# A minibinder against a strand of a lipocalin-like protein

A tryptophan lies at the heart of this site, followed along its strand by glycine, methionine and a second glycine. The target is a lipocalin-like domain-containing protein from Bacillaceae, and the binder is a 67-residue minibinder. All structures and binding effects described here are computed, and none has been measured.

Target sequence: MKRFMLFIILLFVLSACQSEPPKTKFIGETENWKAIAEVKTEEKKNKFILQYKGNEINSIGEFEFKLSSSNGQWGMGAIELNSDGTFKEENKNADTLSIFKASEKNVTIKWNDKEETFSLN

Starting binder: QKRFVIKIKIYDSEGTVVLYFRVNLPAKDRKDAEEKARKIARRLLREQRKKDPKKEYIAWIIAIAED

Modelled complex:
Amino acid sequence: MKRFMLFIILLFVLSACQSEPPKTKFIGETENWKAIAEVKTEEKKNKFILQYKGNEINSIGEFEFKLSSSNGQWGMGAIELNSDGTFKEENKNADTLSIFKASEKNVTIKWNDKEETFSLN
Amino acid sequence: QKRFVIKIKIYDSEGTVVLYFRVNLPAKDRKDAEEKARKIARRLLREQRKKDPKKEYIAWIIAIAED
């Protein structure tokens, strides 16, 4: 009887090890910027979108961003917003997907001698 | 002026890439683009070292291509 009870307890422990599916969409914003990253794991890429939240889109000029975590960083410089105030990039570098496995991820944006950093959740 | 796509990687002492960075910038010619790429790589390396001063990092310019 003790052996069957131990076996049943072990089965419950195995069932309790189910994890939630991996999060594939990460969003963050600050006063001036909104960022969305969508991970497409099967395609080994991510879609990254920046939106300027202000009214003076033409005043932004060239800017730089860096997406950072303990598992690595990816960035681009000398980029410009589209006329609708967005920047969109599909990153096909599979090595950068590890960034999204970290529990803490942030974006740093540098423009016009300004800098903002915010979390992606 | 011409435009060049520049790709830079930073490695840690274990050979792991810790930063992928791409920039598209104006330059007179390839020689000028290479000099600008080195300046960017040095800046990125300094920023990386500030984050973790105890680790060793190297920067590598992996591509310079006219756009």

The binder's second strand pairs with target Gln73, Gly75 and Gly77 through backbone hydrogen bonds. Its helix reaches target Glu64, Lys66, Gln73 and Lys110. Each variant is built on and compared with the reference, the best design so far. Mutations always refer to the binder.

## The paired strand and the adjacent helix

The first variant is Tyr20→Arg/Arg22→Pro/Val23→Ala. Tyr20 rests against target Asp95 and Thr96, Arg22 contacts target Met76 and Glu89, and Val23 lies over target Gly77 and Ala78. Computed binding goes down sharply. Contacts with target Thr96, Ala78 and Glu89 disappear, as does the backbone bond from position 22 to target Gly75. Proline has no amide hydrogen to donate, making it the likeliest cause.

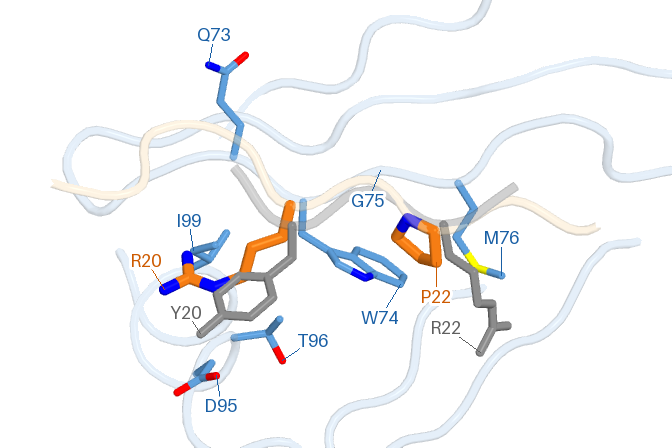
Tyr20→Arg and Arg22→Pro near target Gly75, Met76 and Asp95, with old side chains gray, new ones orange and target residues blue. Dashes in these pictures mark polar contacts in a single prediction; the description keeps to bonds found in a majority of the models.

Leu19→Ile/Tyr20→Val/Arg22→Leu replaces the same tyrosine and arginine, along with a leucine touching target Lys66, Gln73 and Trp74. The calculation strongly disfavors it. Ile19 keeps only target Gln73, Val20 moves to target Trp74, and Leu22 cannot form the salt bridge to target Glu89. The backbone pairing survives, suggesting that pairing alone is insufficient.

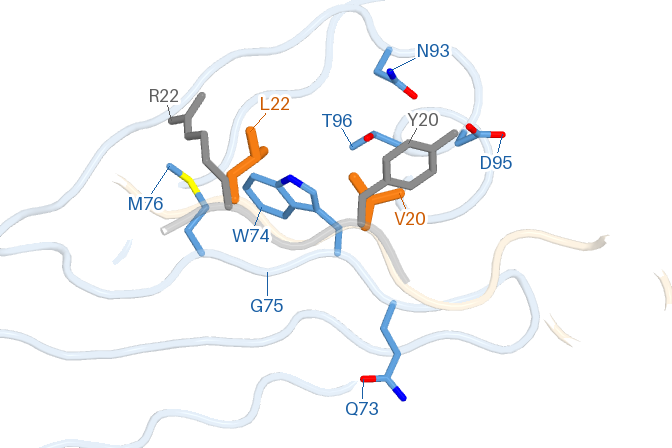
Tyr20→Val and Arg22→Leu beside target Trp74, Met76 and Asp95.

Tyr20→Arg/Gln48→Glu/Lys51→Arg combines a mutation at the tyrosine with two in the helix, where both original residues hydrogen-bond to target Gln73 and Lys51 sits near target Lys66. Computed binding goes up, and this variant becomes the reference. Arg20 forms a salt bridge with target Asp95, Glu48 keeps the hydrogen bond, and Arg51 only grazes the target. Better charge matching at both places is a plausible explanation, though the contributions cannot be separated.

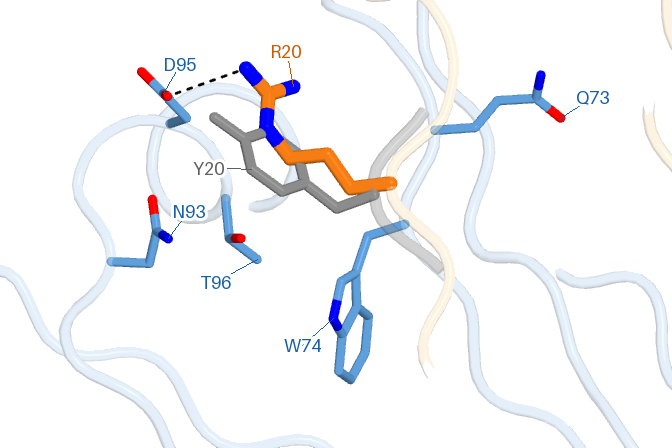
Tyr20→Arg near target Asn93, Asp95 and Thr96.

In Phe21→Met/Arg22→Asn, the outgoing phenylalanine covers target Glu64, Gly75, Met76 and Gly77, and the arginine pairs with target Glu89. The variant is disfavored by the calculation. Met21 no longer reaches target Gly77, while Asn22 keeps its backbone bonds but loses the side-chain contacts. Glycines leave a flat, exposed backbone that a ring probably covers better than a flexible chain.

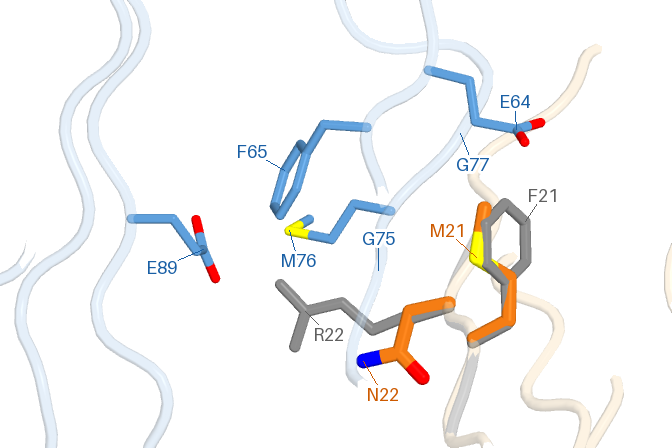
Phe21→Met and Arg22→Asn with target Glu64, Gly75, Gly77 and Glu89.

Phe21→His/Arg43→Leu/Leu44→Ala alters that ring, an arginine salt-bridged to target Glu64, and a leucine just brushing target Lys66. Computed binding drops steeply, and the complex cannot be modelled reliably. A more polar ring and the loss of a charge partner could both contribute.

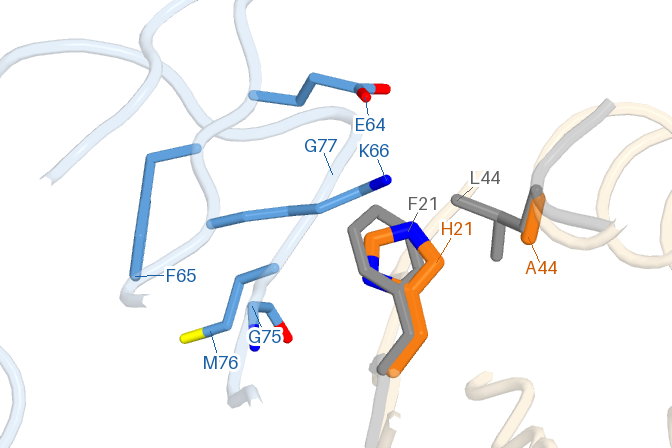
Phe21→His and Leu44→Ala laid onto the reference pose, near target Glu64, Lys66 and Gly75.

## The strand along the two glycines and the surrounding scaffold

Val23→Ala/Arg38→Glu shortens the side chain over target Gly77 and Ala78 and reverses a helix charge that has no stable target contact. The calculation favors this pair, and both mutations are carried forward. Ala23 touches only target Gly77, and binder Val18 loses one hydrogen bond to target Gln73. The contacts do not explain the gain.

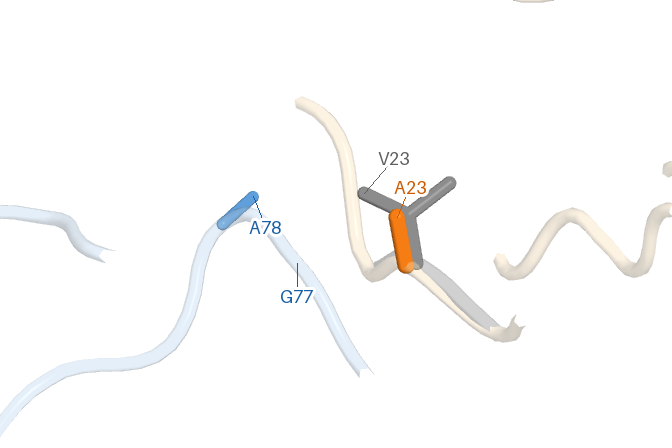
Val23→Ala beside target Gly77 and Ala78.

Of the residues changed in Lys2→Leu/Arg22→Pro/Lys39→Arg, only Arg22 engages the target, at Gly75, Met76, Gly77 and Glu89. Computed binding goes far down. Pro22 retains target Met76 and Gly77 but loses the other two. With both remaining mutations away from the interface, interrupted strand pairing and the missing salt bridge are the probable causes.

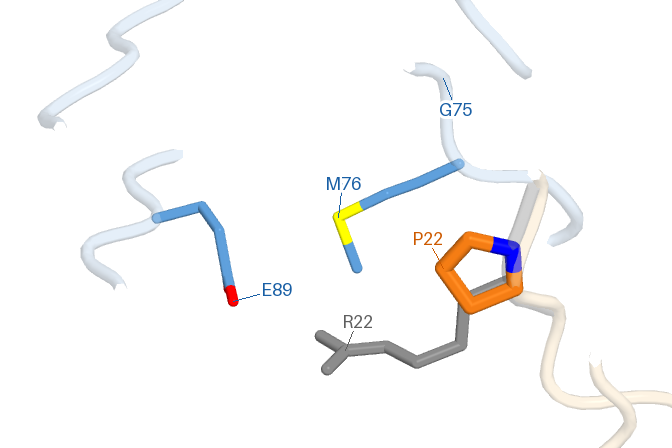
Arg22→Pro with target Gly75, Met76 and Glu89.

Asp12→Arg/Arg22→Pro/Lys36→Arg likewise replaces Arg22 and two residues with no lasting target contact. It is heavily disfavored by the calculation. No dependable pose emerges, so the suspicion on proline rests on the earlier variants.

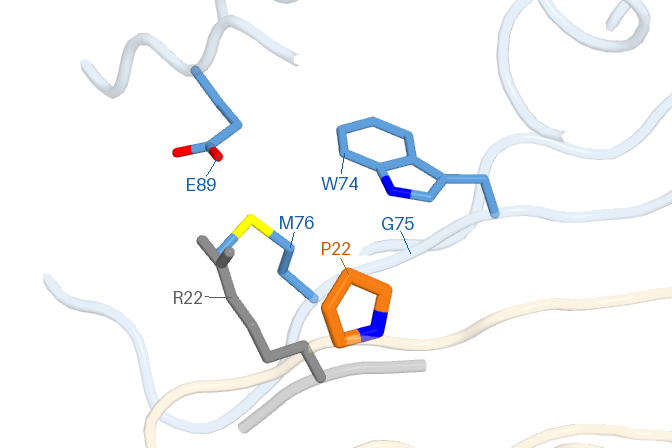
Arg22→Pro near target Trp74, Gly75, Met76 and Glu89.

Arg3→Glu/Phe21→Met/Arg22→Lys changes the ring over the glycines and two salt-bridging arginines, Arg3 now pairing with target Glu62 and Arg22 with target Glu89. A large fall in computed binding follows, and the binder's placement is uncertain. Glu3 would face a like charge, which may compound the loss of the ring.

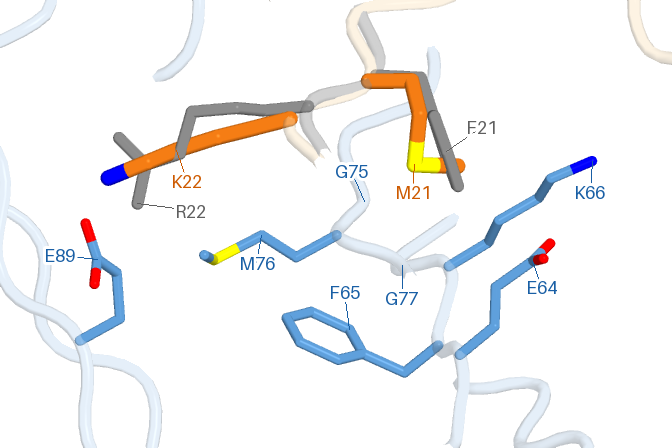
Phe21→Met and Arg22→Lys with target Glu64, Gly75, Met76 and Glu89.

In Arg20→Lys/Phe21→Asn/Asn24→Gln, the original residues respectively touch target Asp95, cover the glycines, and skim target Gly77 and Ala78. The calculation disfavors the variant by a wide margin and yields no trustworthy complex. Two mutations are conservative, so the small, polar Asn21 is the most likely culprit.

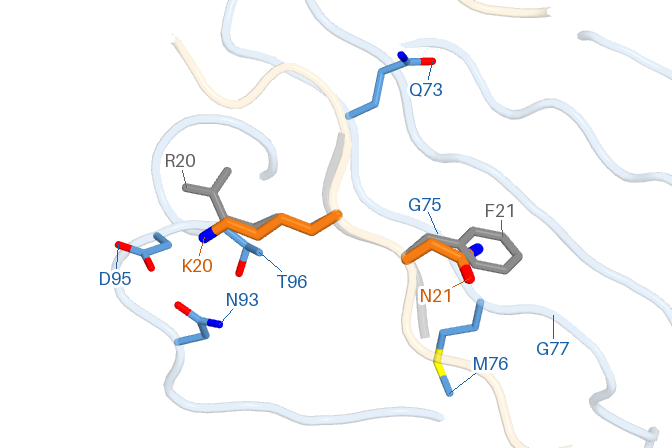
Arg20→Lys and Phe21→Asn overlaid on the reference pose, beside target Gly75, Gly77 and Asp95.

Val18→Ile/Leu19→Asn/Ala23→Lys changes both ends of the paired segment. Val18 bonds to the backbone of target Gln73, Leu19 lies against target Lys66, Gln73 and Trp74, and Ala23 meets target Gly77. Computed binding goes down greatly, leaving no reliable pose. Asparagine may sacrifice nonpolar packing, and lysine may fit poorly at position 23.

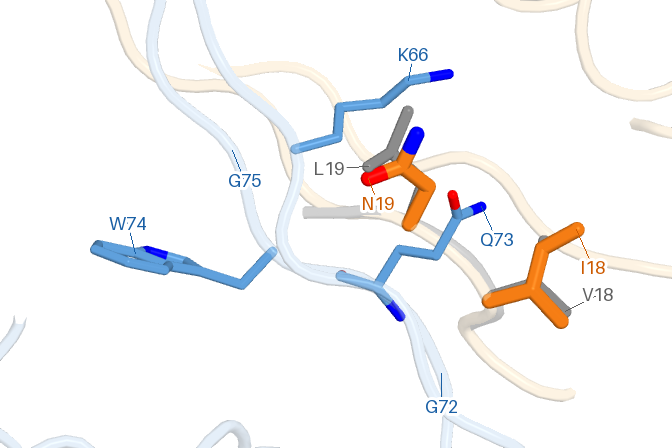
Val18→Ile and Leu19→Asn placed on the reference pose, near target Lys66, Gln73 and Trp74.

Phe21→Tyr/Arg22→Phe/Leu25→Phe replaces the central ring, the partner of target Glu89, and a leucine at the fringe of target Ala78. The calculation disfavors it. Tyr21 preserves the packing and hydrogen-bonds to target Glu64, Phe22 lies against target Trp74 and Met76, and Phe25 remains peripheral. These additions may not repay the lost salt bridge.

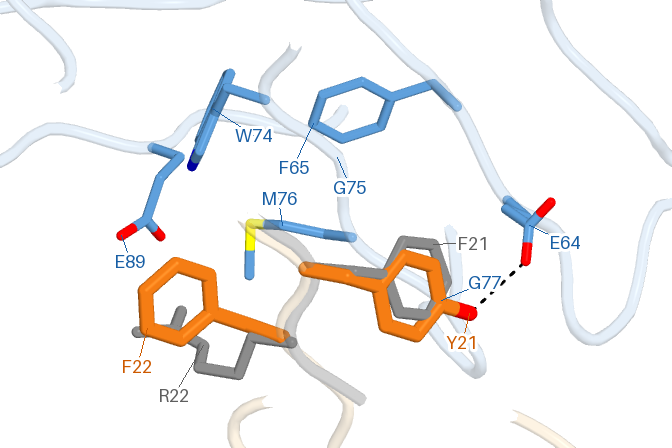
Phe21→Tyr and Arg22→Phe with target Glu64, Trp74, Met76 and Glu89.

Arg22→Pro/Pro26→Lys again substitutes the arginine bonded to target Gly75 and Glu89, together with a proline that scarcely reaches target Glu62. Computed binding goes down. Lys26 gains a salt bridge to target Glu62, and binder Asn24 bonds to the backbone of target Gly77. Both may partly offset the two bonds Pro22 again loses.

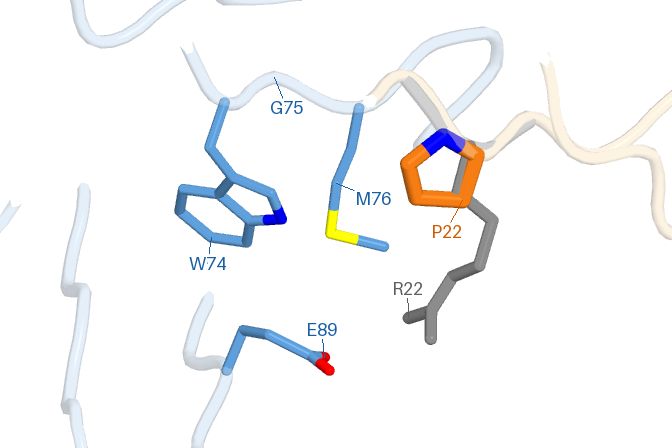
Arg22→Pro beside target Gly75, Met76 and Glu89.

## The strand from target Gln73 to Ala78 and its flanks

Asn24→Arg/Lys36→Arg/Ile40→Met changes a residue in marginal contact with target Gly77 and Ala78, plus two helix residues with no steady contact. The calculation favors this variant, which becomes the reference. Arg24 makes a backbone hydrogen bond to target Gly77, while binder Leu19 loses touch with target Trp74. Longer strand pairing may help, but asparagine makes the same bond in some variants, and the helix mutations could also matter.

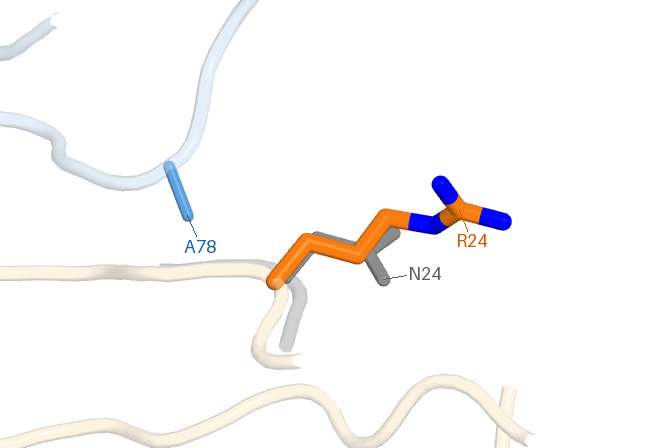
Asn24→Arg next to target Ala78.

In Arg22→Pro/Lys39→Arg/Ile58→Val, only the outgoing Arg22 has persistent contacts, with target Gly75, Gly77 and Glu89. Computed binding goes down. Pro22 touches target Met76 but forfeits the bonds to target Gly75 and Glu89. The recurrence of this pattern with different accompanying mutations points to the proline.

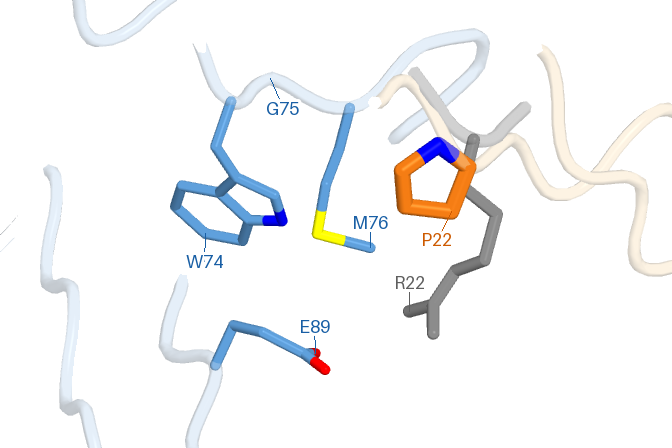
Arg22→Pro with target Trp74, Gly75, Met76 and Glu89.

Arg3→Ala/Leu19→Tyr/Arg20→Asn replaces the arginines that meet target Glu62 and Asp95 and the leucine against target Lys66 and Gln73. The variant is strongly disfavored by the calculation. Tyr19 adds contacts with target Trp74 and Gly75, but both acidic residues lose these partners, and binder Glu47 loses its salt bridge to target Lys66. The lost charge interactions apparently outweigh the extra packing.

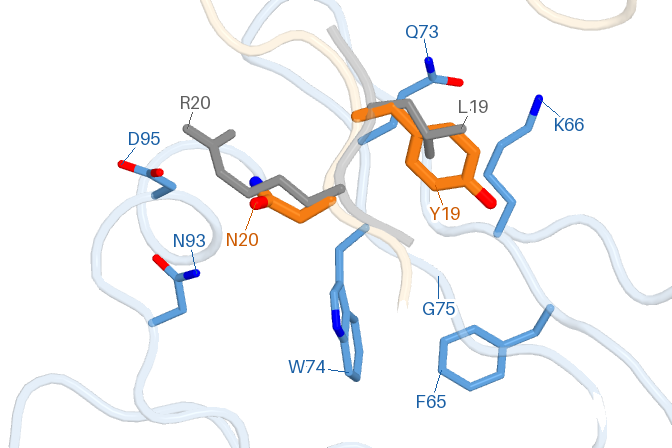
Leu19→Tyr and Arg20→Asn near target Lys66, Trp74 and Asp95.

Leu19→Phe/Phe21→Thr/Glu48→Ile alters the same leucine, the ring over the glycines, and a hydrogen-bond partner of target Gln73. Computed binding falls a long way, and no convincing pose is found. Threonine is probably too small to cover the flat patch, and isoleucine cannot make the side-chain hydrogen bond.

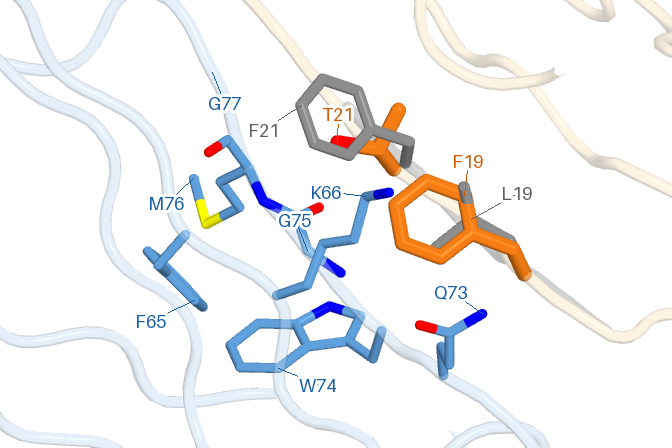
Leu19→Phe and Phe21→Thr superimposed on the reference pose, beside target Lys66, Gln73 and Gly75.

Phe21→Trp/Arg24→Pro/Glu66→Gln changes the central ring, the residue paired with target Gly77, and a binder glutamate without stable target contact. The calculation disfavors the combination. Trp21 keeps the ring's contacts and adds target Lys66. Pro24 touches target Ala78 but loses the backbone bond, and binder Arg3 parts from target Glu62. These losses could account for the result, leaving tryptophan's own effect unresolved.

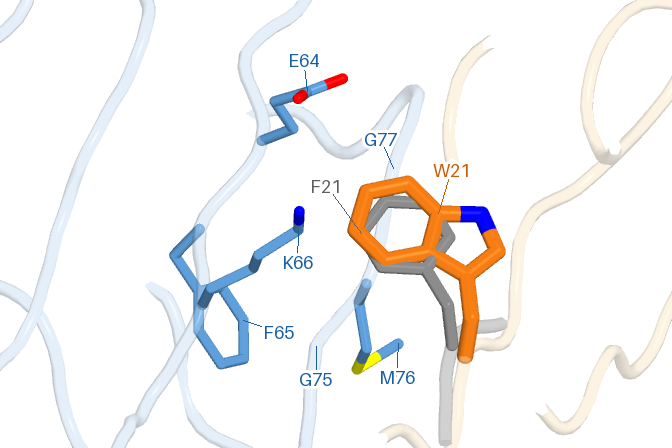
Phe21→Trp with target Glu64, Lys66, Gly75 and Gly77.

Arg20→Asn/Arg22→Trp/Arg51→Phe removes three arginines, which respectively contact target Asp95, pair with target Glu89, and graze target Ser68 and Gln73. Computed binding goes down markedly, and the pose is unreliable. Losing positive charge beside the two acidic residues is a reasonable explanation.

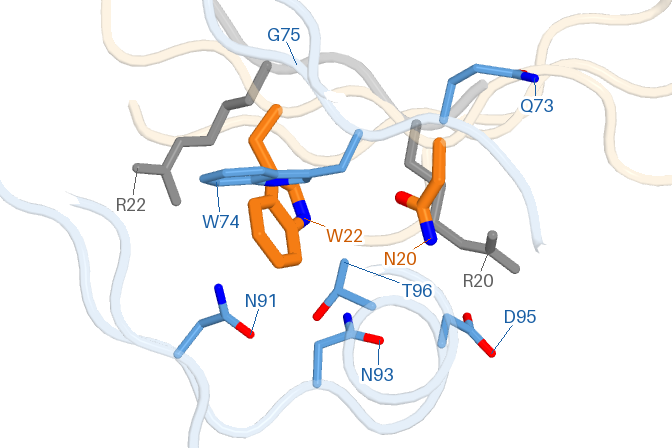
Arg20→Asn and Arg22→Trp near target Trp74, Asn93 and Asp95.

## The interface as a whole

The best design carries Tyr20→Arg/Val23→Ala/Asn24→Arg/Lys36→Arg/Arg38→Glu/Ile40→Met/Gln48→Glu/Lys51→Arg. Its computed binding is far above that of the starting binder, and its interface is modelled with confidence.

Final binder: QKRFVIKIKIYDSEGTVVLRFRARLPAKDRKDAEERAEKMARRLLREERKRDPKKEYIAWIIAIAED

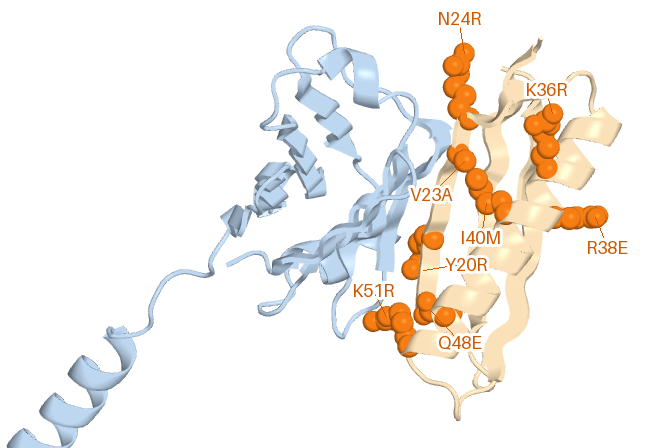
The final complex, with the target pale blue, the binder pale orange and side chains that differ from the start as orange spheres.

The predictions favor a binder strand whose positions 18, 20, 22 and 24 pair with the backbone of target Gln73, Gly75 and Gly77. Between them, they favor leucine at 19, a flat phenylalanine ring over the glycines at 21, and a small residue such as alanine at 23.

Around this strand, the favored design matches the target's charges. Binder Arg3, Arg20, Arg22 and Arg43 meet target Glu62, Asp95, Glu89 and Glu64, respectively. Binder Glu47 pairs with target Lys66 and Lys110, and binder Glu48 hydrogen-bonds to target Gln73.

The predictions argue against proline in the paired segment, especially at 22, against small or polar replacements for Phe21, and against trading the arginines near acidic residues for neutral side chains, even ones that add packing. Because every variant combines mutations, these preferences are inferred from recurring patterns rather than isolated effects.